# Designing a nanobody against a ubiquitin-like domain

A glutamate stands at the end of a helix on the target, with an aspartate beside it and a hydrophobic patch separating it from an exposed strand edge. The target is a ubiquitin-like domain-containing protein from Candidatus Kentron sp. TC. All structures and binding outcomes here are computed rather than measured.

Target sequence: MANEEIKVTLVVPPNDQHIEIELDNSFRPGEIINNLIQEDILPSIQEGYRLAIKGGNELMDRPISEQGVIVGSVLRVLPNTDAGAGLWLIFELFV

Starting nanobody: QVQLQESGGGLVQAGGSLRLSCAASGSISKGSEMGWYRQAPGKQRELLASISPEDATNYADSVKDRFTISRDNAKNTVYLQINSLKPEDTAVYYCNSEFYGKVFSHVDYWGQGTQVTVSS

In silico complex, binder last:
Amino acid sequence: MANEEIKVTLVVPPNDQHIEIELDNSFRPGEIINNLIQEDILPSIQEGYRLAIKGGNELMDRPISEQGVIVGSVLRVLPNTDAGAGLWLIFELFV
Amino acid sequence: QVQLQESGGGLVQAGGSLRLSCAASGSISKGSEMGWYRQAPGKQRELLASISPEDATNYADSVKDRFTISRDNAKNTVYLQINSLKPEDTAVYYCNSEFYGKVFSHVDYWGQGTQVTVSS
């Protein structure tokens, strides 16, 4: 059942805006993010974005249907690495 | 950036009124249908009123004589005037924006909600 539309909820930065959309379940996270940028739902940023299942793991570069995304799933759109959490803040984690 | 933000909820006595506001930013309000929903504890979210890009309005039968939806395009804000409030109107009220995208066939934006509590 590849190439089927499913309704999901996206939680979009920076205000955790909730958006319900229908997605092709064969889309990869990068395709979804690019489509959100084309719709002007997300701004294009240098660091890019990633997707994660709410309360779960980040999605890998594979079709979302292969990663447990189903009708009614909630996904978070997260900006990639915050430069402000750089090396000096991370020192606490390495010690 | 896309955002819906509700305000204007609160505690009110039965028979009272409130004006709820939904501020929209970015491209949400252009070419979109806006609506108000509510959800009481343990109940499904229900549509109360909607307003089209052409200012056509629609209301649920349960509220059509008491609620009025309106739009101020200069402020990108949609309002819900809720009059003659009853205890059964107690719920979280949500703003919604709906449009058909150029990439996505159907997109629904939801605000975080504003609590309305009506005491007897």

Numbering runs sequentially along each chain, not by an antibody scheme. The binder's CDR3 loop lies against that glutamate, target Glu39, while binder Asp108 and Trp110 pair their backbones with the strand at target Glu20 and His18. Every replacement falls in CDR3, and each step starts from the parent sequence, the best design so far.

## Step 1: Val103Tyr and Asp108Arg

Q: Binder Val103 rests against target Asn35 and Gln38, and Asp108 sits near the like charge of target Glu20. Could Val103Tyr with Asp108Arg give a tighter hold?

A: No, the predicted hold stays similar, and neither is kept. Arg108 forms a salt bridge with target Glu20 but approaches positive Lys7. Tyr103 adds packing against target Glu39, while binder Lys102 loses some helix contacts. Gains and losses may cancel.

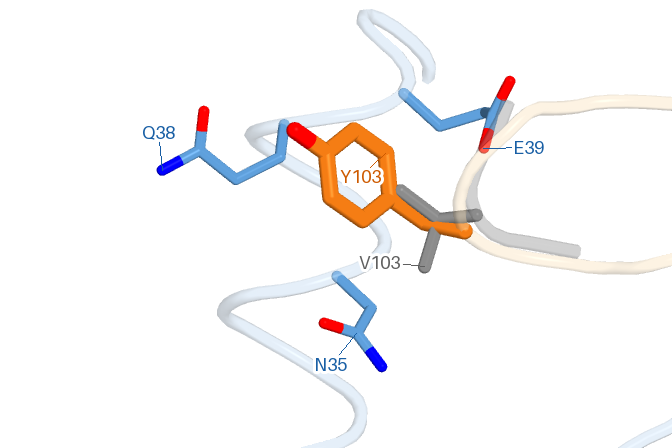
Val103Tyr beside target Asn35, Gln38 and Glu39, with the old side chain gray, the new one orange and target residues blue. Only one of the repeated predictions is pictured each time, with dashes for its possible hydrogen bonds; some don't hold up in repeat predictions, and the text doesn't count them.

## Step 2: Val103Gly

Q: Besides touching the helix, Val103 hydrogen-bonds through its backbone to target Glu39. Could Val103Gly weaken the interaction?

A: Yes, it likely weakens it greatly. No reliable bound arrangement emerges. Glycine removes the packing side chain and probably leaves the loop too flexible.

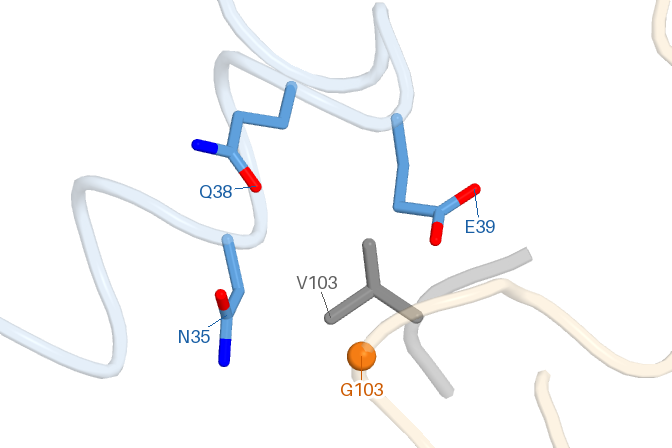
Val103Gly with target Asn35, Gln38 and Glu39.

## Step 3: Phe104Met and Asp108Ser

Q: Phe104 nestles among target Ile21, Leu23, Asn35, Leu36, Glu39 and Ile41, while Asp108 pairs with target Glu20. How does Phe104Met with Asp108Ser change affinity?

A: Predicted affinity drops sharply, and the binder's placement becomes uncertain. Flexible methionine may fill the patch less well than a ring, though the serine could contribute.

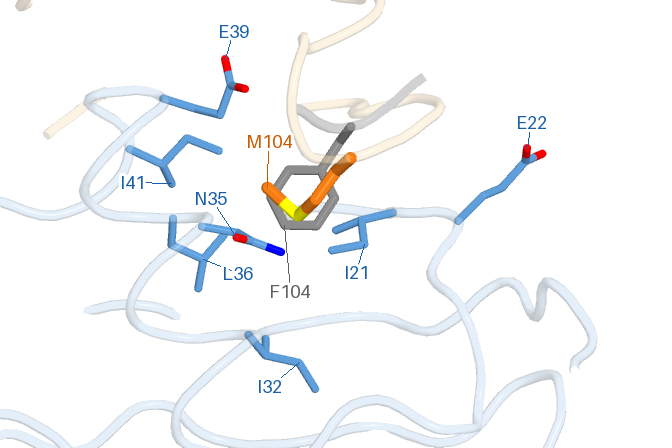
Phe104Met among target residues including Ile21, Leu36 and Ile41.

## Step 4: Val103Phe and Tyr109Asn

Q: Val103 meets the helix, and Tyr109 covers target Gln17 and Ile19 on the strand. Does Val103Phe with Tyr109Asn give better affinity than the parent sequence has?

A: No, predicted affinity is poorer. Phe103 adds packing against target Glu39, but Asn109 only grazes the strand. Uncovering hydrophobic Ile19 is one plausible cost, although the two replacements cannot be separated.

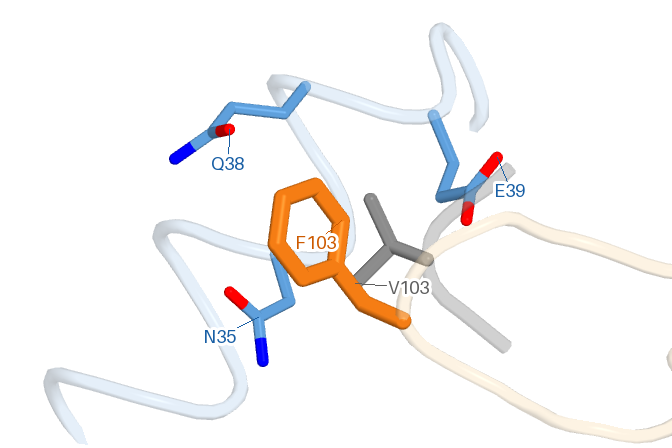
Val103Phe with target Asn35, Gln38 and Glu39.

## Step 5: Val103Phe and Ser105Thr

Q: Val103 leans on target Asn35 and Gln38, whereas Ser105 just brushes target Glu5 and Glu22. Could Val103Phe with Ser105Thr tighten the hold?

A: No, the modelled hold is looser. Thr105 gains nothing, and Phe103 packs against target Glu39 as binder Lys102 loses helix contacts. Step 1 tolerates a similar exchange, so the contacts do not fully explain the decline.

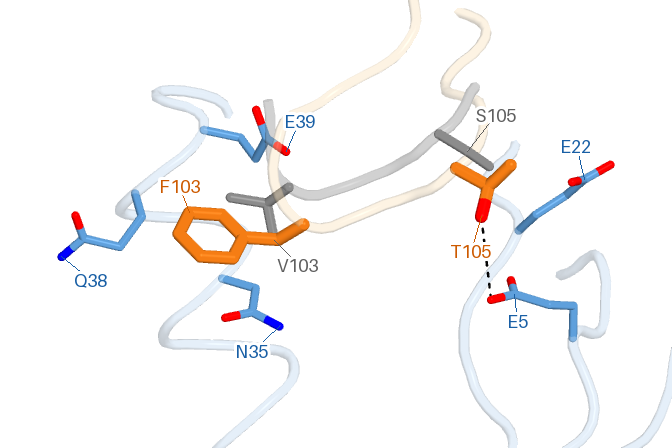
Val103Phe and Ser105Thr with target Glu5, Glu22, Asn35, Gln38 and Glu39.

## Step 6: Phe104Leu and Asp108Glu

Q: Phe104 fills the patch between strand and helix, and Asp108 neighbors target Glu20. Could Phe104Leu with Asp108Glu weaken the interaction?

A: Yes, a large weakening is predicted. Leu104 no longer reaches target Leu23, Leu36 or Ile41. Glu108 gains a salt bridge to target Lys7 but stays near negative Glu20. An underfilled patch and lingering repulsion may both matter.

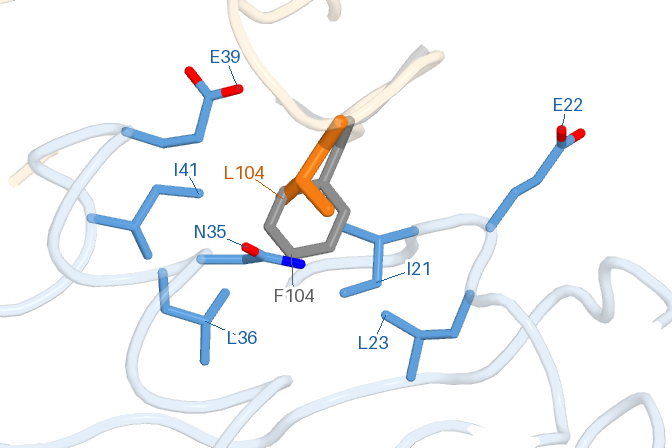
Phe104Leu among target residues including Ile21, Leu23, Leu36 and Ile41.

## Step 7: Asp108Arg

Q: Asp108 bonds backbone to backbone with target Glu20, bringing two acids close. How does Asp108Arg alone change affinity?

A: Predicted affinity is about unchanged, so the parent sequence stands. Arg108 keeps the backbone bond and adds packing and a salt bridge with Glu20. Repulsion from target Lys7 may offset these gains.

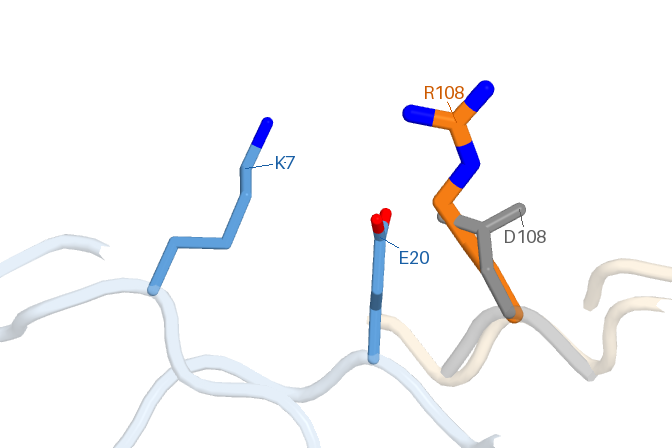
Asp108Arg with target Lys7 and Glu20.

## Step 8: His106Leu and Tyr109Ser

Q: His106 skims target Glu20, Ile21 and Glu22, and Tyr109 lies over target Gln17 and Ile19. Does His106Leu with Tyr109Ser improve on the parent sequence's affinity?

A: No, computed affinity is much poorer, with no dependable binding geometry. Serine is probably too small to cover the strand, but the leucine may share responsibility.

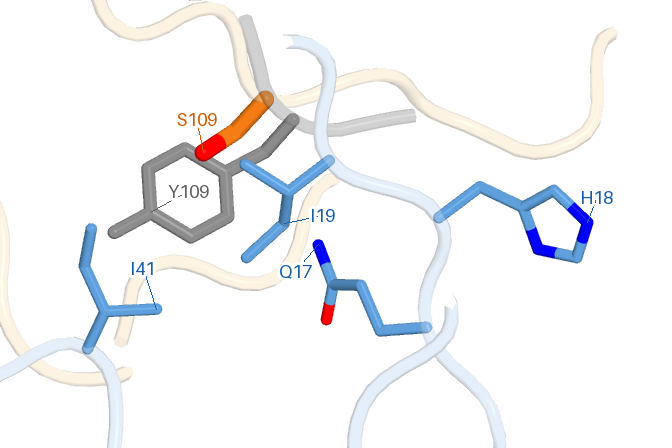
Tyr109Ser with target Gln17, His18, Ile19 and Ile41.

## Step 9: His106Phe

Q: His106 makes only glancing contact around target Glu20 and Glu22. Could His106Phe give a tighter hold?

A: No, a looser hold is expected. Phe106 hardly meets target Glu20 and Ile21, so contacts explain little. A polar side chain may suit this acidic edge better.

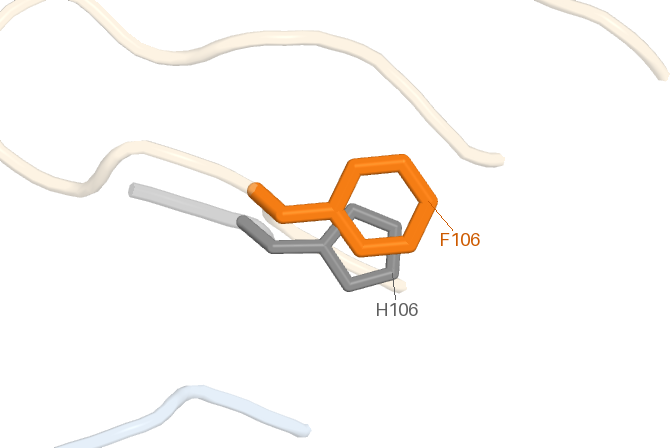
His106Phe, with no target residue close enough to be drawn.

## Step 10: Phe99Arg and Lys102Arg

Q: Phe99 scarcely reaches target Glu39, while Lys102 hydrogen-bonds with target Gln38 and Glu39. Could Phe99Arg with Lys102Arg weaken the interaction?

A: Unlikely; the pair is predicted to strengthen it, and both enter the parent sequence. Arg99 forms a salt bridge with target Glu39 and hydrogen-bonds to its backbone. Arg102 keeps the lysine's contacts and adds a salt bridge to target Asp40. Matching the acidic helix end probably explains the gain, though neither arginine is tested alone.

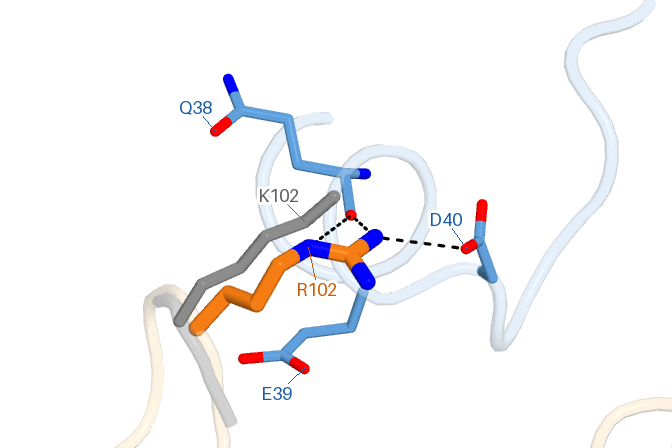
Lys102Arg with target Gln38, Glu39 and Asp40.

## Step 11: Phe104Val

Q: Phe104 now contacts target Ile21, Leu23, Asn35, Leu36 and Glu39. How does Phe104Val change affinity?

A: It lowers predicted affinity steeply, leaving no convincing complex. This lone replacement isolates position 104, where valine is presumably too short to span the patch.

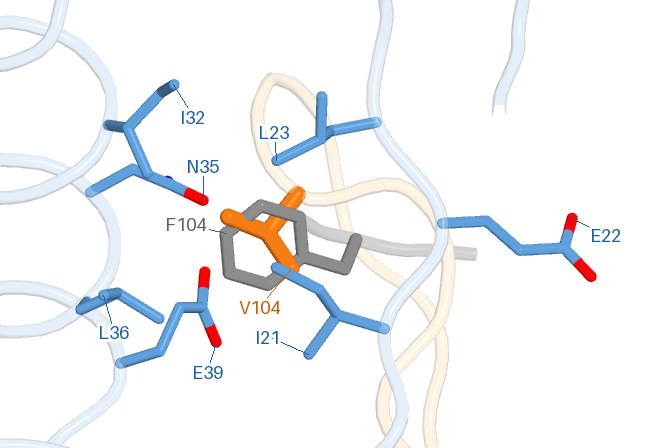
Phe104Val among target residues including Ile21, Leu23 and Leu36.

## Step 12: Gly101Arg

Q: Gly101 lies just within reach of target Glu39. Does Gly101Arg give better affinity than the parent sequence has?

A: No, predicted affinity is far poorer, and the binder cannot be placed reliably. Despite the nearby acid, the loop may need glycine's small size or backbone freedom.

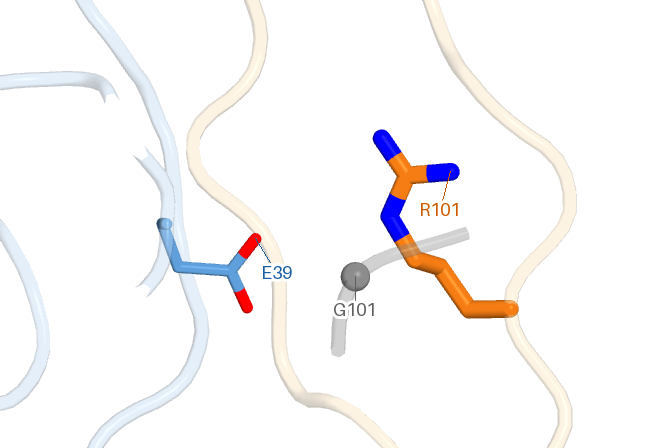
Gly101Arg laid onto the parent's pose, near target Glu39.

## Step 13: Val103Tyr

Q: Val103 now sits against target Asn35, Gln38 and Glu39. Could Val103Tyr alone tighten the hold?

A: No, the predicted hold is looser. Tyr103 touches the same residues, and binder Ser105 gains a hydrogen bond to target Glu5, so the contacts do not explain the loss.

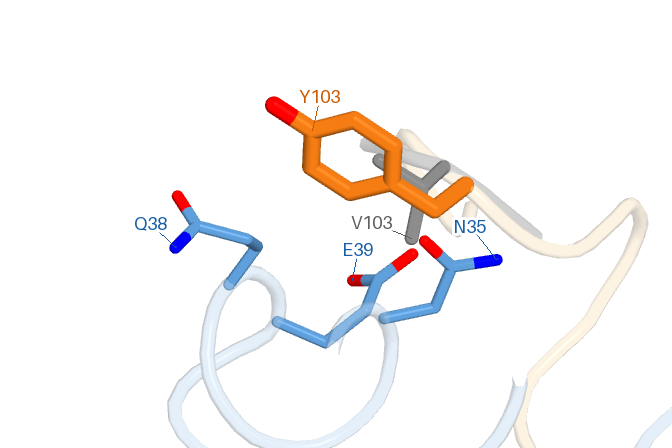
Val103Tyr with target Asn35, Gln38 and Glu39.

## Step 14: Gly101Asp

Q: Gly101 has only marginal contact with target Glu39. Could Gly101Asp weaken the interaction?

A: Yes, severe weakening is expected, and no clear binding mode appears. Charge repulsion is possible, but since arginine also fares badly, restricted space or loop shape is the likelier cause.

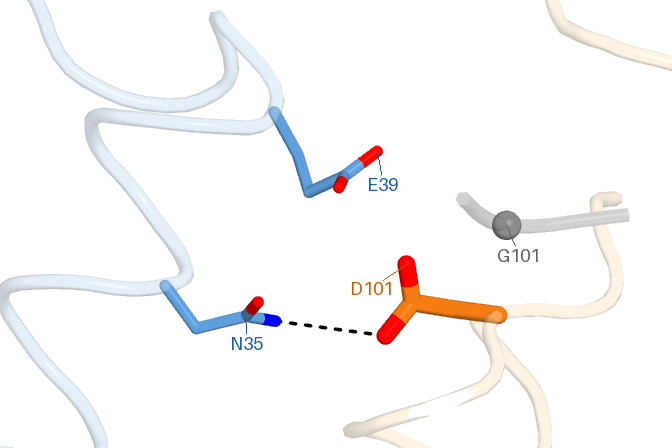
Gly101Asp with target Asn35 and Glu39.

## Step 15: Tyr109Met

Q: Tyr109 rests on target Ile19. How does Tyr109Met change affinity?

A: Computed affinity falls a long way. Met109 still touches Ile19, but contacts shift elsewhere, and binder Arg102 loses its bonds to target Gln38, Glu39 and Asp40. The tyrosine may help position the whole loop.

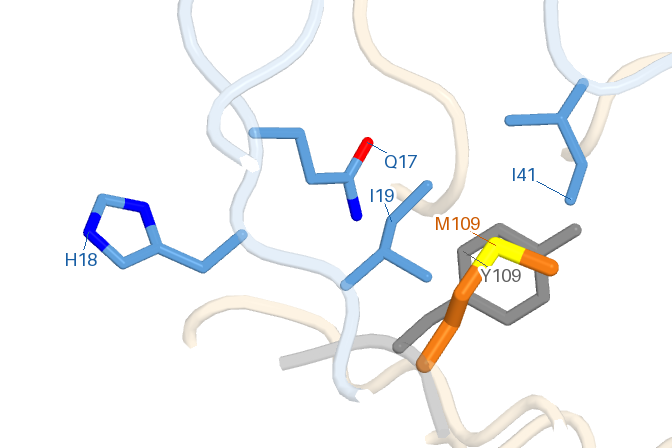
Tyr109Met with target Gln17, His18, Ile19 and Ile41.

## Step 16: Asp108Arg

Q: Asp108 still faces the like charge of target Glu20. Does Asp108Arg give better affinity than the parent sequence, which now carries Arg99 and Arg102?

A: Yes, predicted affinity is better, and the replacement is carried forward. Arg108 keeps the backbone bond, packs against target Glu20 and forms a salt bridge with target Glu22, although Lys7 remains close. In step 7 it bridges to Glu20 without benefit, so the other arginines may alter how the loop presents it.

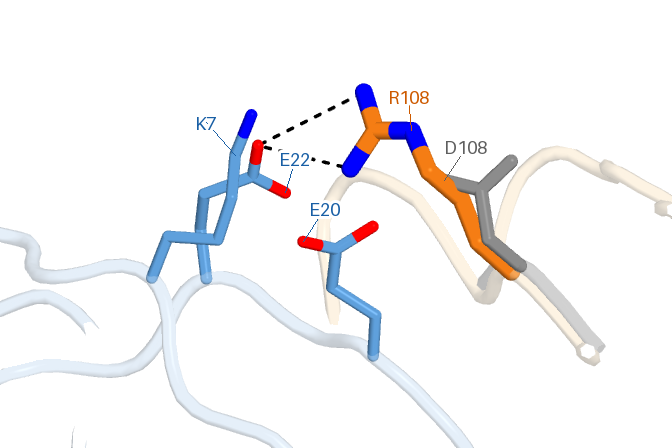
Asp108Arg with target Lys7, Glu20 and Glu22.

## Step 17: Gly101Ala and Val103Pro

Q: Gly101 grazes target Glu39, and Val103 bonds to it through the backbone while touching the helix. Could Gly101Ala with Val103Pro give a tighter hold?

A: No, the modelled hold is far looser, with no trustworthy placement. Proline lacks a backbone hydrogen to donate, and alanine restricts the turn; either could disrupt the loop.

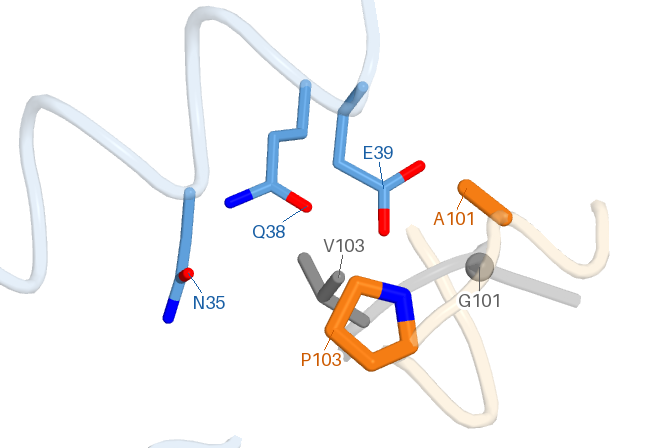
Gly101Ala and Val103Pro laid onto the parent's pose, with target Asn35, Gln38 and Glu39.

## Step 18: Phe104Leu and Arg108Gln

Q: Phe104 touches target Ile21, Asn35, Leu36 and Glu39, and Arg108 bridges to target Glu22. Could Phe104Leu with Arg108Gln weaken the interaction?

A: Yes, it is predicted to weaken. Leu104 misses target Leu36, while Gln108 hydrogen-bonds to target Glu20 but gives up the salt bridge. Both losses may count.

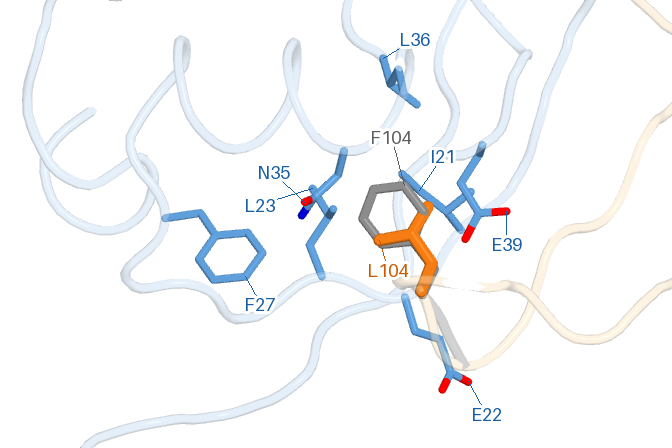
Phe104Leu among target residues including Ile21, Asn35, Leu36 and Glu39.

## Step 19: Arg99Ala and Val103Thr

Q: Arg99 pairs with the charge of target Glu39, and Val103 lies along the helix. How does Arg99Ala with Val103Thr change affinity?

A: Expected affinity is much lower. Thr103 adds a hydrogen bond to Glu39, but Ala99 makes no lasting contact, and binder Arg102 loses its bridge to target Asp40. One hydrogen bond probably cannot replace those charge pairs, though threonine may carry its own cost.

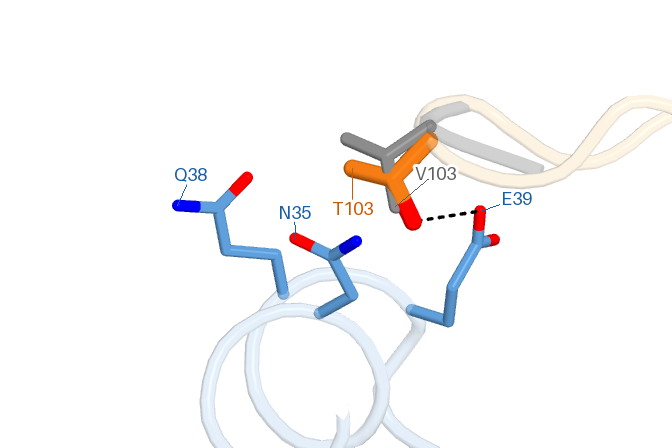
Val103Thr with target Asn35, Gln38 and Glu39.

## The design with Phe99Arg, Lys102Arg and Asp108Arg

The best design comes from step 16 and is predicted to bind far better than the starting nanobody.

Final sequence: QVQLQESGGGLVQAGGSLRLSCAASGSISKGSEMGWYRQAPGKQRELLASISPEDATNYADSVKDRFTISRDNAKNTVYLQINSLKPEDTAVYYCNSERYGRVFSHVRYWGQGTQVTVSS

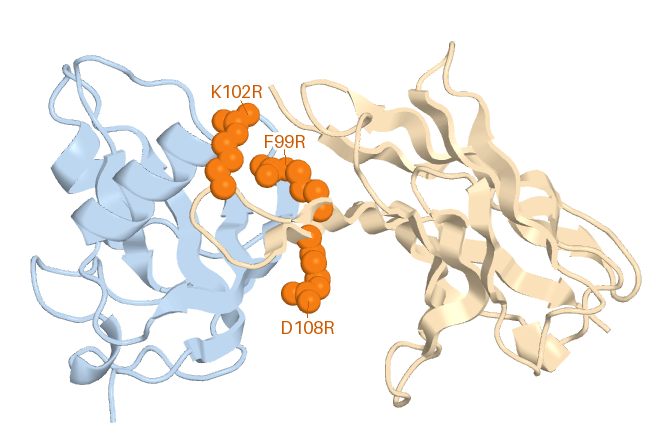
The final complex, with the target pale blue, the binder pale orange and the side chains of Phe99Arg, Lys102Arg and Asp108Arg as orange spheres.

## What this target wants from a binder

The predictions favor a hydrophobic center flanked by well-placed positive charges. Binder Phe104 fills the patch around target Ile21 and Leu36, Tyr109 covers target Ile19, and compact Val103 fits the helix. Arginines at binder positions 99 and 102 meet target Glu39 and Asp40. With those present, arginine at 108 suits target Glu20 and Glu22, while the backbones of binder residues 108 and 110 pair with the strand.

The predictions also favor keeping binder Gly101 and His106. They argue against smaller or nonaromatic side chains at 104 and 109, glycine or a bulky ring at 103, and either charge at 101, even with a target acid nearby.